# Mutations in a minibinder against a YlxR domain-containing protein

The target is a YlxR domain-containing protein.

Target sequence: MSQPIRMCIVCRERSLQDSLQRLQIVNGELMLFSKVGRSFYICKACMTNNEKKVVKILNNKCKTNHKAMMEFGKIFKEIGSNG

Starting minibinder: GPVREFAKELIRLRKKMLRKGYSKKIKRLIRKIIRIARKLRKRPSKKNARKLKKAGKRIKKEIKASGNRASRGDNRYLFYLIFALAAVVEQELQ

Folding the sequences together gives this model.
Amino acid sequence: MSQPIRMCIVCRERSLQDSLQRLQIVNGELMLFSKVGRSFYICKACMTNNEKKVVKILNNKCKTNHKAMMEFGKIFKEIGSNG
Amino acid sequence: GPVREFAKELIRLRKKMLRKGYSKKIKRLIRKIIRIARKLRKRPSKKNARKLKKAGKRIKKEIKASGNRASRGDNRYLFYLIFALAAVVEQELQ
Repeated sequence: MSQPIRMCIVCRERSLQDSLQRLQIVNGELMLFSKVGRSFYICKACMTNNEKKVVKILNNKCKTNHKAMMEFGKIFKEIGSNG
Repeated sequence: GPVREFAKELIRLRKKMLRKGYSKKIKRLIRKIIRIARKLRKRPSKKNARKLKKAGKRIKKEIKASGNRASRGDNRYLFYLIFALAAVVEQELQ
């Protein structure tokens, strides 16, 4: 039994799925993955060290929904809280 | 709009961030960032968005170098809000 390999959308590096932050967009809303639907991944290194590029990519994905950009801030905060 | 919302949230963090165990240098940077956020809330400008990004890069460098004891989550939230505010300002002024 092996973990899937996924690519970080920011740095394009491949890693084990469990080492990546998994996210999805549903009806223009950015959220943590909720079991179904299309998802994408951002590695912890980019979340920690590449915030400017992460913000740029997410702003492009959510440009019609600024609430999604605000909700993503909770993900940044949670990552730090678990560290 | 989004500029106003992000600026309001960043300004709201001022008291919490100034209570943290940051150095005087970092606290001065926080105050500068809040001043810029207030200006952007009042009147978006490319010049002040660039100043905000520069200050954001500097405060991140200083926090990392300090080994500071503030919550890592609060630091990341601060950095996110700084860069998000700059990004939505630049998008609005396109």

All structures and changes in binding described here are predictions, not measurements.

## Round 1: P2H + E9L + G73Q

P2H + E9L + G73Q is computed to be unfavorable. In the starting binder, P2 and E9 of helix 1 rest against target H66 and M70, while G73 of helix 4 skims target K77, G80 and S81. Glutamine may crowd that approach, but the variant cannot be placed reliably, so the cause is uncertain.

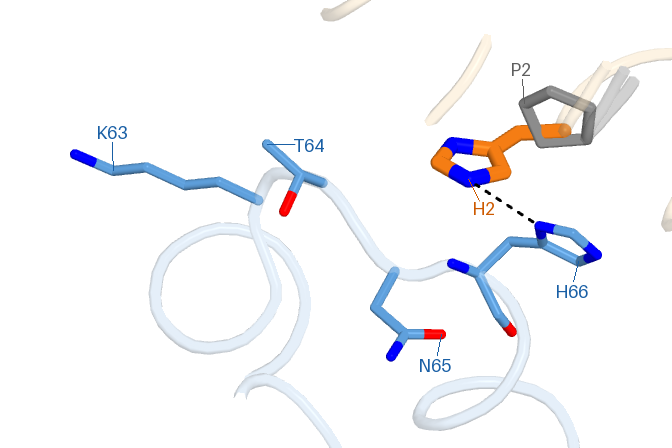
P2H near target K63, T64, N65 and H66, with the old side chain gray, the new one orange and target residues blue. Each close-up shows one of several predicted models, with close polar atoms joined by dashes; a bond that most other predictions lack is treated as absent in the text.

## Round 2: R72N + R76F + Y80A

The model finds R72N + R76F + Y80A strongly unfavorable. In helix 4, binder R72 and R76 had hydrogen-bonded to the target's G83 backbone and T48, respectively. Binder Y80 had covered target V55, M69, F72, G73 and F76. Alanine would leave that largely nonpolar patch unfilled, though no dependable complex emerges to show this.

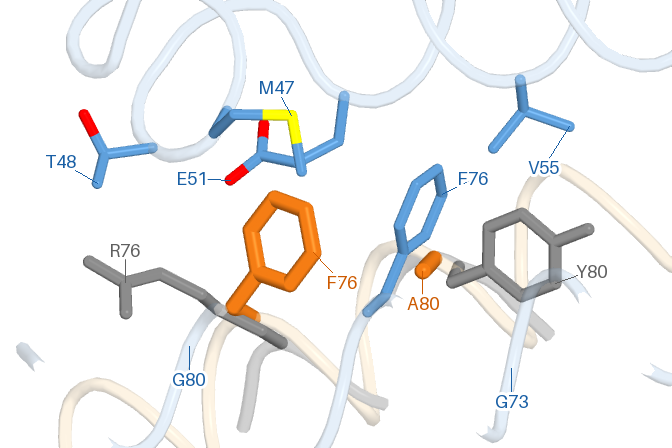
R76F and Y80A near target M47, T48, V55 and F76.

## Round 3: R76W + F83Y

R76W + F83Y is computed to be favorable and becomes the working design. Binder position 76 trades its hydrogen bond to target T48 for one to the target M47 backbone, and its indole lies against target M47, F72, G73 and F76. A broad ring plausibly suits this hydrophobic surface better than arginine. Binder Y83 keeps the phenylalanine's contacts with target E51, K52 and V55, and binder K57 no longer sits near the like-charged target K52.

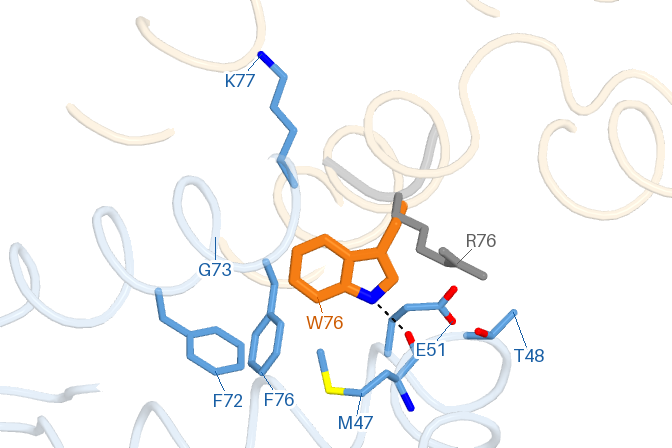
R76W among target M47, F72, G73 and F76.

## Round 4: R72W + Y80F + Q91E

A favorable change is computed for R72W + Y80F + Q91E, and all three mutations are carried forward. Binder R72, by now barely engaged, gives way to a tryptophan that meets target M47, T48 and G80 and hydrogen-bonds to T48. Binder F80 gives up the hydroxyl's bond to the target M69 backbone but lies against target V55, M69, M70 and G73. Binder E91 keeps the hydrogen bond to target N59 and adds one to target H66. Together, these gains appear to outweigh losses that include the salt bridge from binder D74 to target K77.

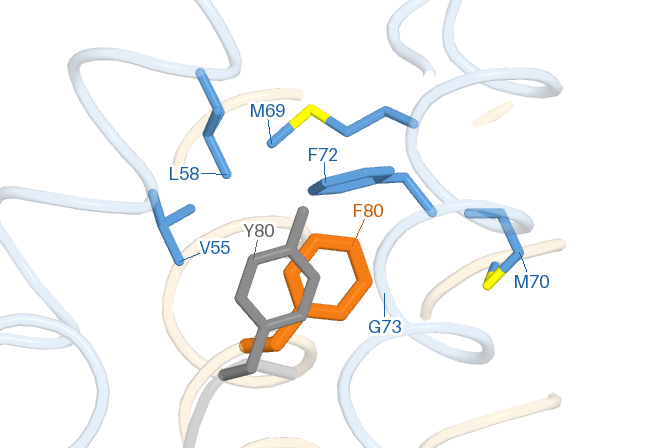
Y80F beside target V55, M69, M70 and G73.

## Round 5: D74Q + E91L

D74Q + E91L is computed to be highly unfavorable. Binder D74 had only grazed target K77 and S81, and glutamine makes no lasting contact. Binder L91 reaches target K63 but cannot hydrogen-bond to target N59 and H66, which is probably the greater loss.

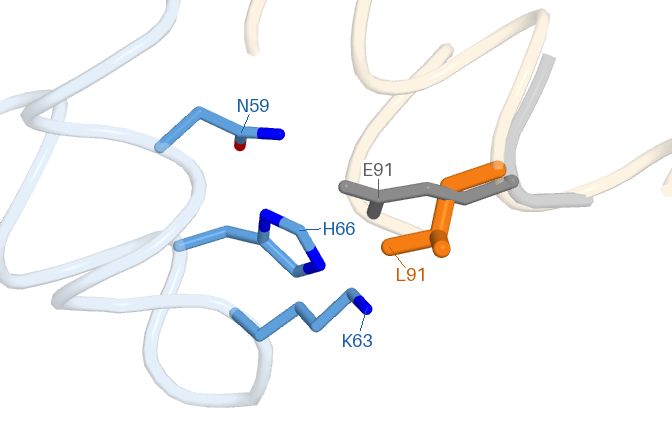
E91L near target N59, K63 and H66.

## Round 6: K57E + A87S + V88H

For K57E + A87S + V88H, the prediction is markedly unfavorable. Binder E57, in helix 3, only brushes target K52 despite their opposite charges, and binder S87 stays as marginal at target N59 as alanine was. At binder position 88, histidine contacts target M69 where valine contacted H66. Binder K60 and W72 both lose hydrogen bonds to target T48, suggesting a wider shift in fit.

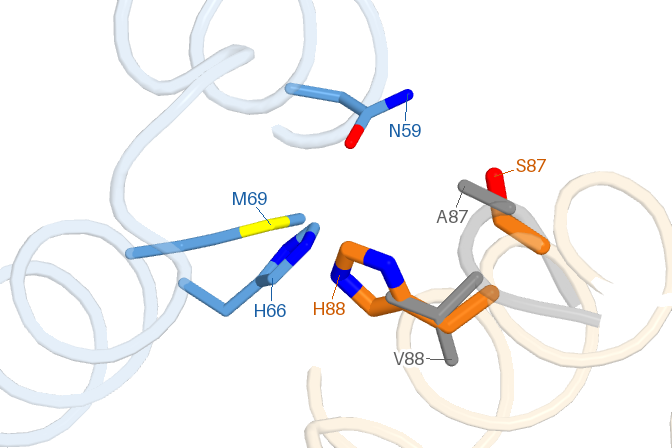
V88H and A87S near target N59, H66 and M69.

## Round 7: F6W + E9G + L81T

F6W + E9G + L81T is computed to be very unfavorable. Binder F6, E9 and L81 had all contacted target M70, with F6 also meeting target H66. Glycine and threonine would offer the methionine less cover, and glycine may loosen helix 1. These remain inferences, since the variant has no trustworthy placement.

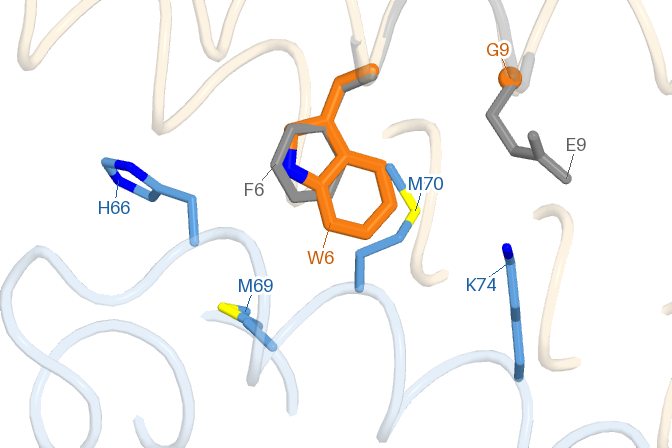
F6W and E9G laid onto the earlier design's pose, near target H66, M69 and M70.

## Round 8: F6H + E9P

F6H + E9P also proves strongly unfavorable in the calculation. Binder H6 still meets target H66 and M70, and binder P9 still meets M70. Elsewhere, hydrogen bonds disappear between binder G73, W76 and E91 and target G80, G73 and H66, respectively. Proline may distort helix 1, and histidine is a more polar partner for methionine.

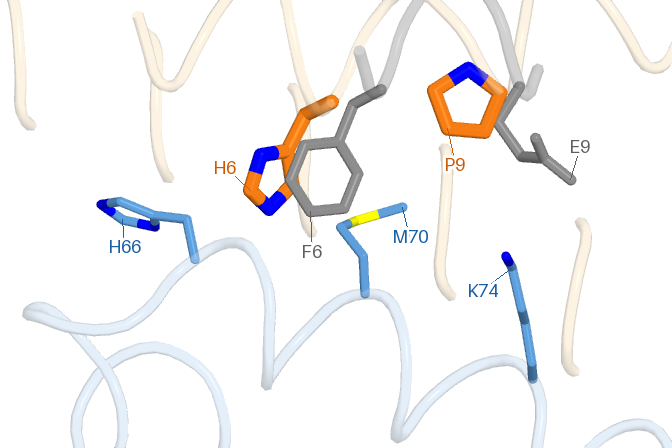
F6H and E9P beside target H66 and M70.

## Round 9: E9I + D74N + Y83S

The computed effect of E9I + D74N + Y83S is heavily unfavorable, and the binding arrangement becomes uncertain. Binder E9 had touched target M70, while D74 was peripheral. Serine at binder position 83 is probably too short to replace a ring spanning target E51, K52 and V55.

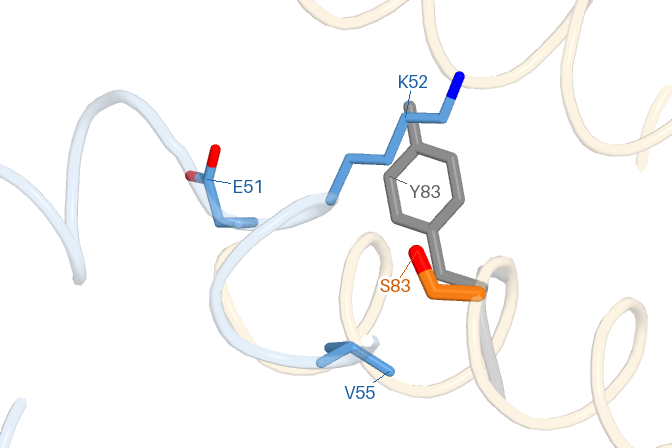
Y83S laid onto the earlier design's pose, near target E51, K52 and V55.

## Round 10: K64G + A87L + V88I

K64G + A87L + V88I is computed to be favorable and joins the working design. Binder L87 reaches target V55 and N59, where alanine had scarcely met N59, and binder I88 preserves the contact with target H66. In a binder loop, K64G removes only a glancing contact with target N49. Fuller packing along helix 4 may explain the gain, even though binder K60 and W72 lose their hydrogen bonds to target T48.

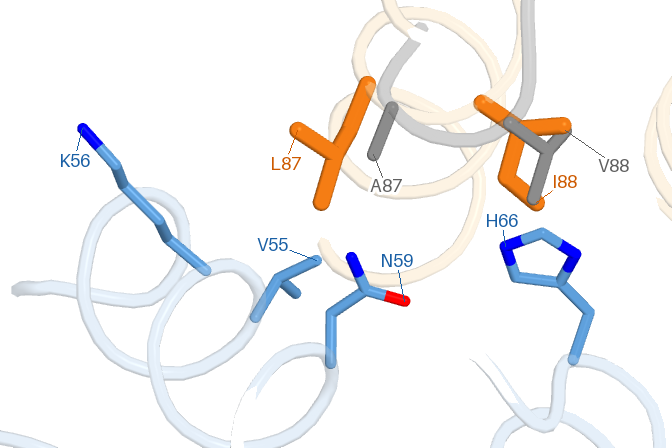
A87L and V88I against target V55, N59 and H66.

## Round 11: L87R + I88L + E91V

Modeling shows L87R + I88L + E91V to be sharply unfavorable. Binder R87 loses target V55 and barely reaches N59. Binder L88 and V91 make no persistent contact, giving up the packing against target H66 and the hydrogen bonds to N59 and H66. This end of helix 4 largely disengages.

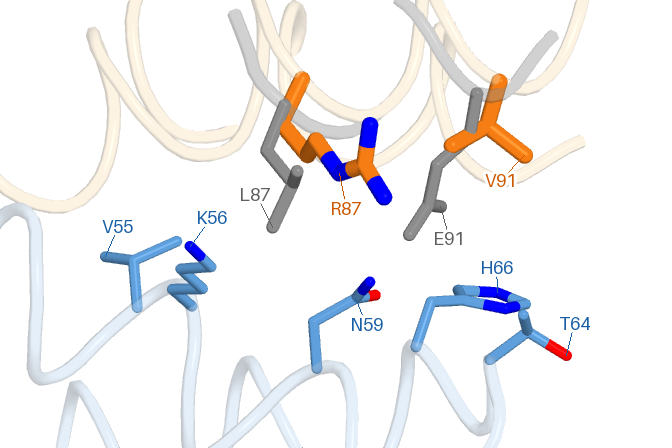
L87R and E91V near target V55, N59 and H66.

## Round 12: D74E + Y77V

D74E + Y77V is computed to be strongly unfavorable. Binder Y77 had stretched across target G73, K74 and K77, and valine reaches only K77. A ring likely suits the long aliphatic stems of these lysines better. Binder E74 finds no stable partner, and binder E91 loses its bond to target H66.

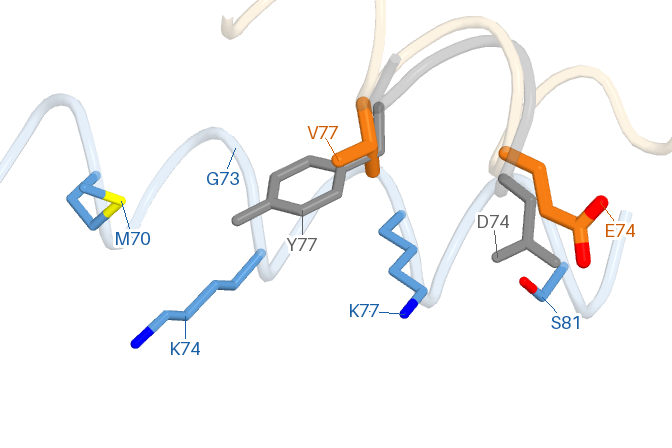
Y77V and D74E near target G73, K74, K77 and S81.

## Round 13: F6L + Y83F + E91K

A very unfavorable result is computed for F6L + Y83F + E91K, with no reliable complex. Leucine shrinks the binder side chain facing target H66 and M70, and lysine reverses the charge facing target N59 and H66. Y83F seems a less likely cause, since phenylalanine there reached target E51, K52 and V55 in the starting binder.

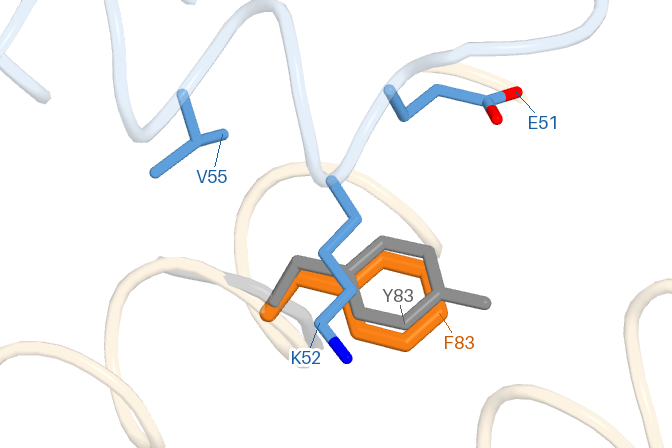
Y83F beside target E51, K52 and V55.

## Round 14: L78F + A84S

L78F + A84S is computed to be favorable and is retained. Binder position 78 has no sustained target contact before or after, and S84, like alanine, only skims target V55 and M69. Binder K60 regains its bond to the target T48 backbone, and binder L81 settles against target M70. The mutated residues' own contacts do not explain the gain.

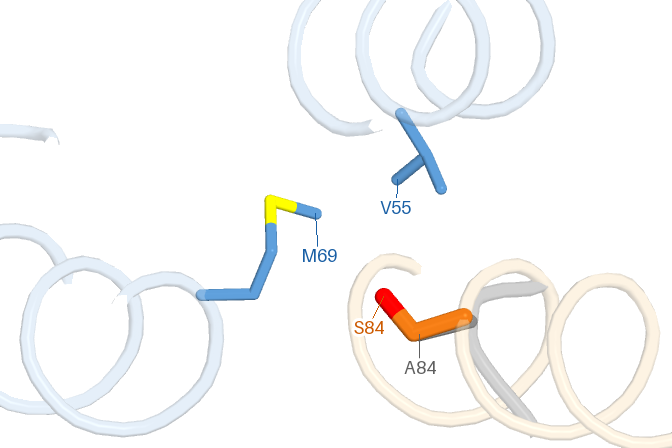
A84S near target V55 and M69.

## Round 15: E9L + S71G + S84F

E9L + S71G + S84F comes out as highly unfavorable, and the model cannot position the variant with confidence. Binder E9 had contacted target M70, and the loop residue S71 had hydrogen-bonded to the target S81 backbone. Phenylalanine at binder position 84 may be too bulky for the space beside target V55 and M69.

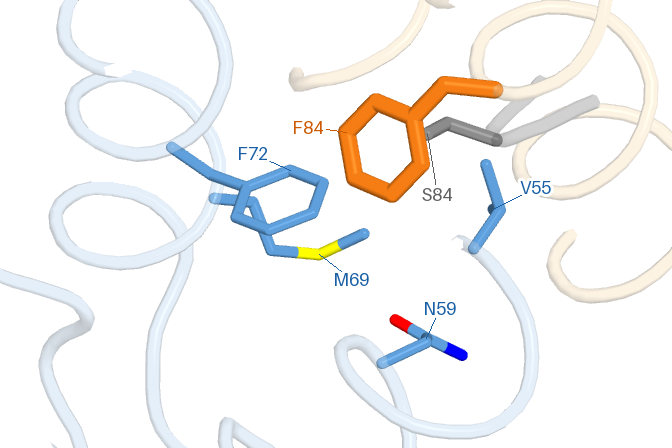
S84F near target V55, N59, M69 and F72.

## Round 16: K60L + W72M + E91R

K60L + W72M + E91R is computed to be strongly unfavorable. Binder L60 still touches target E51 but forfeits the lysine's salt bridge to it and its bond to the target T48 backbone. Binder W72 had covered target F76, I79 and G80, whereas methionine only grazes G80. Binder R91 contacts target K63 in place of bonding to N59 and H66. Any of these losses could contribute.

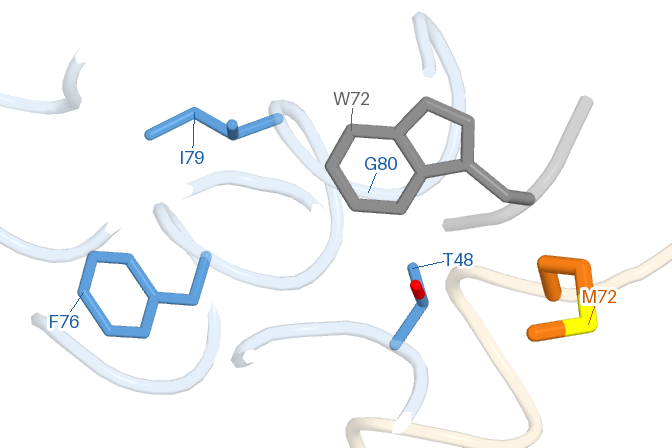
W72M near target T48, F76, I79 and G80.

## Final design

The best design combines the mutations of rounds 3, 4, 10 and 14, and is predicted to bind far better than the starting binder, with a confidently modeled interface.

Final sequence: GPVREFAKELIRLRKKMLRKGYSKKIKRLIRKIIRIARKLRKRPSKKNARKLKKAGKRIKKEIGASGNRASWGDNWYFFFLIYSLALIVEEELQ

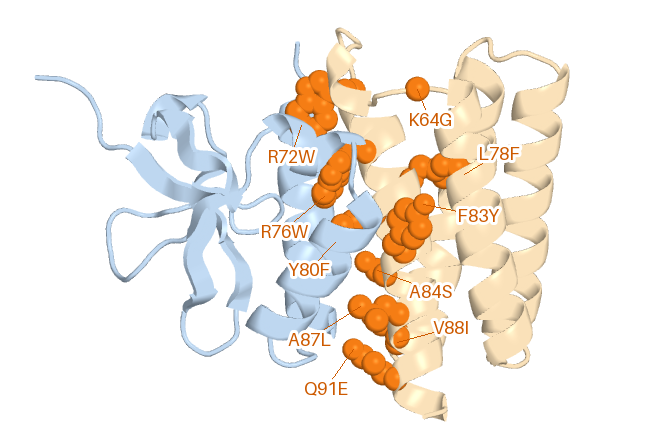
The final complex, with the target pale blue, the binder pale orange and side chains that differ from the start as orange spheres.

## What the target wants

The predictions favor an aromatic face on binder helix 4. W72 and W76 cover the target surface around M47, F76, I79 and G80, and Y77 lies along target K74 and K77. F80 meets target V55 and M69, while Y83 spans target E51, K52 and V55. Aliphatic L87 and I88 extend this face to target N59 and H66, and binder F6, E9 and L81 cover target M70.

At the edges, the predictions favor a glutamate at binder position 91 for target N59 and H66, and a lysine at 60 for target E51. Binder positions 73 and 84 appear to suit small residues.

Changes to avoid include shrinking the aromatic side chains, putting hydrophobic or positive residues at binder position 91, and placing proline or glycine within helix 1. Every round changes several residues together, so each of these preferences is an inference.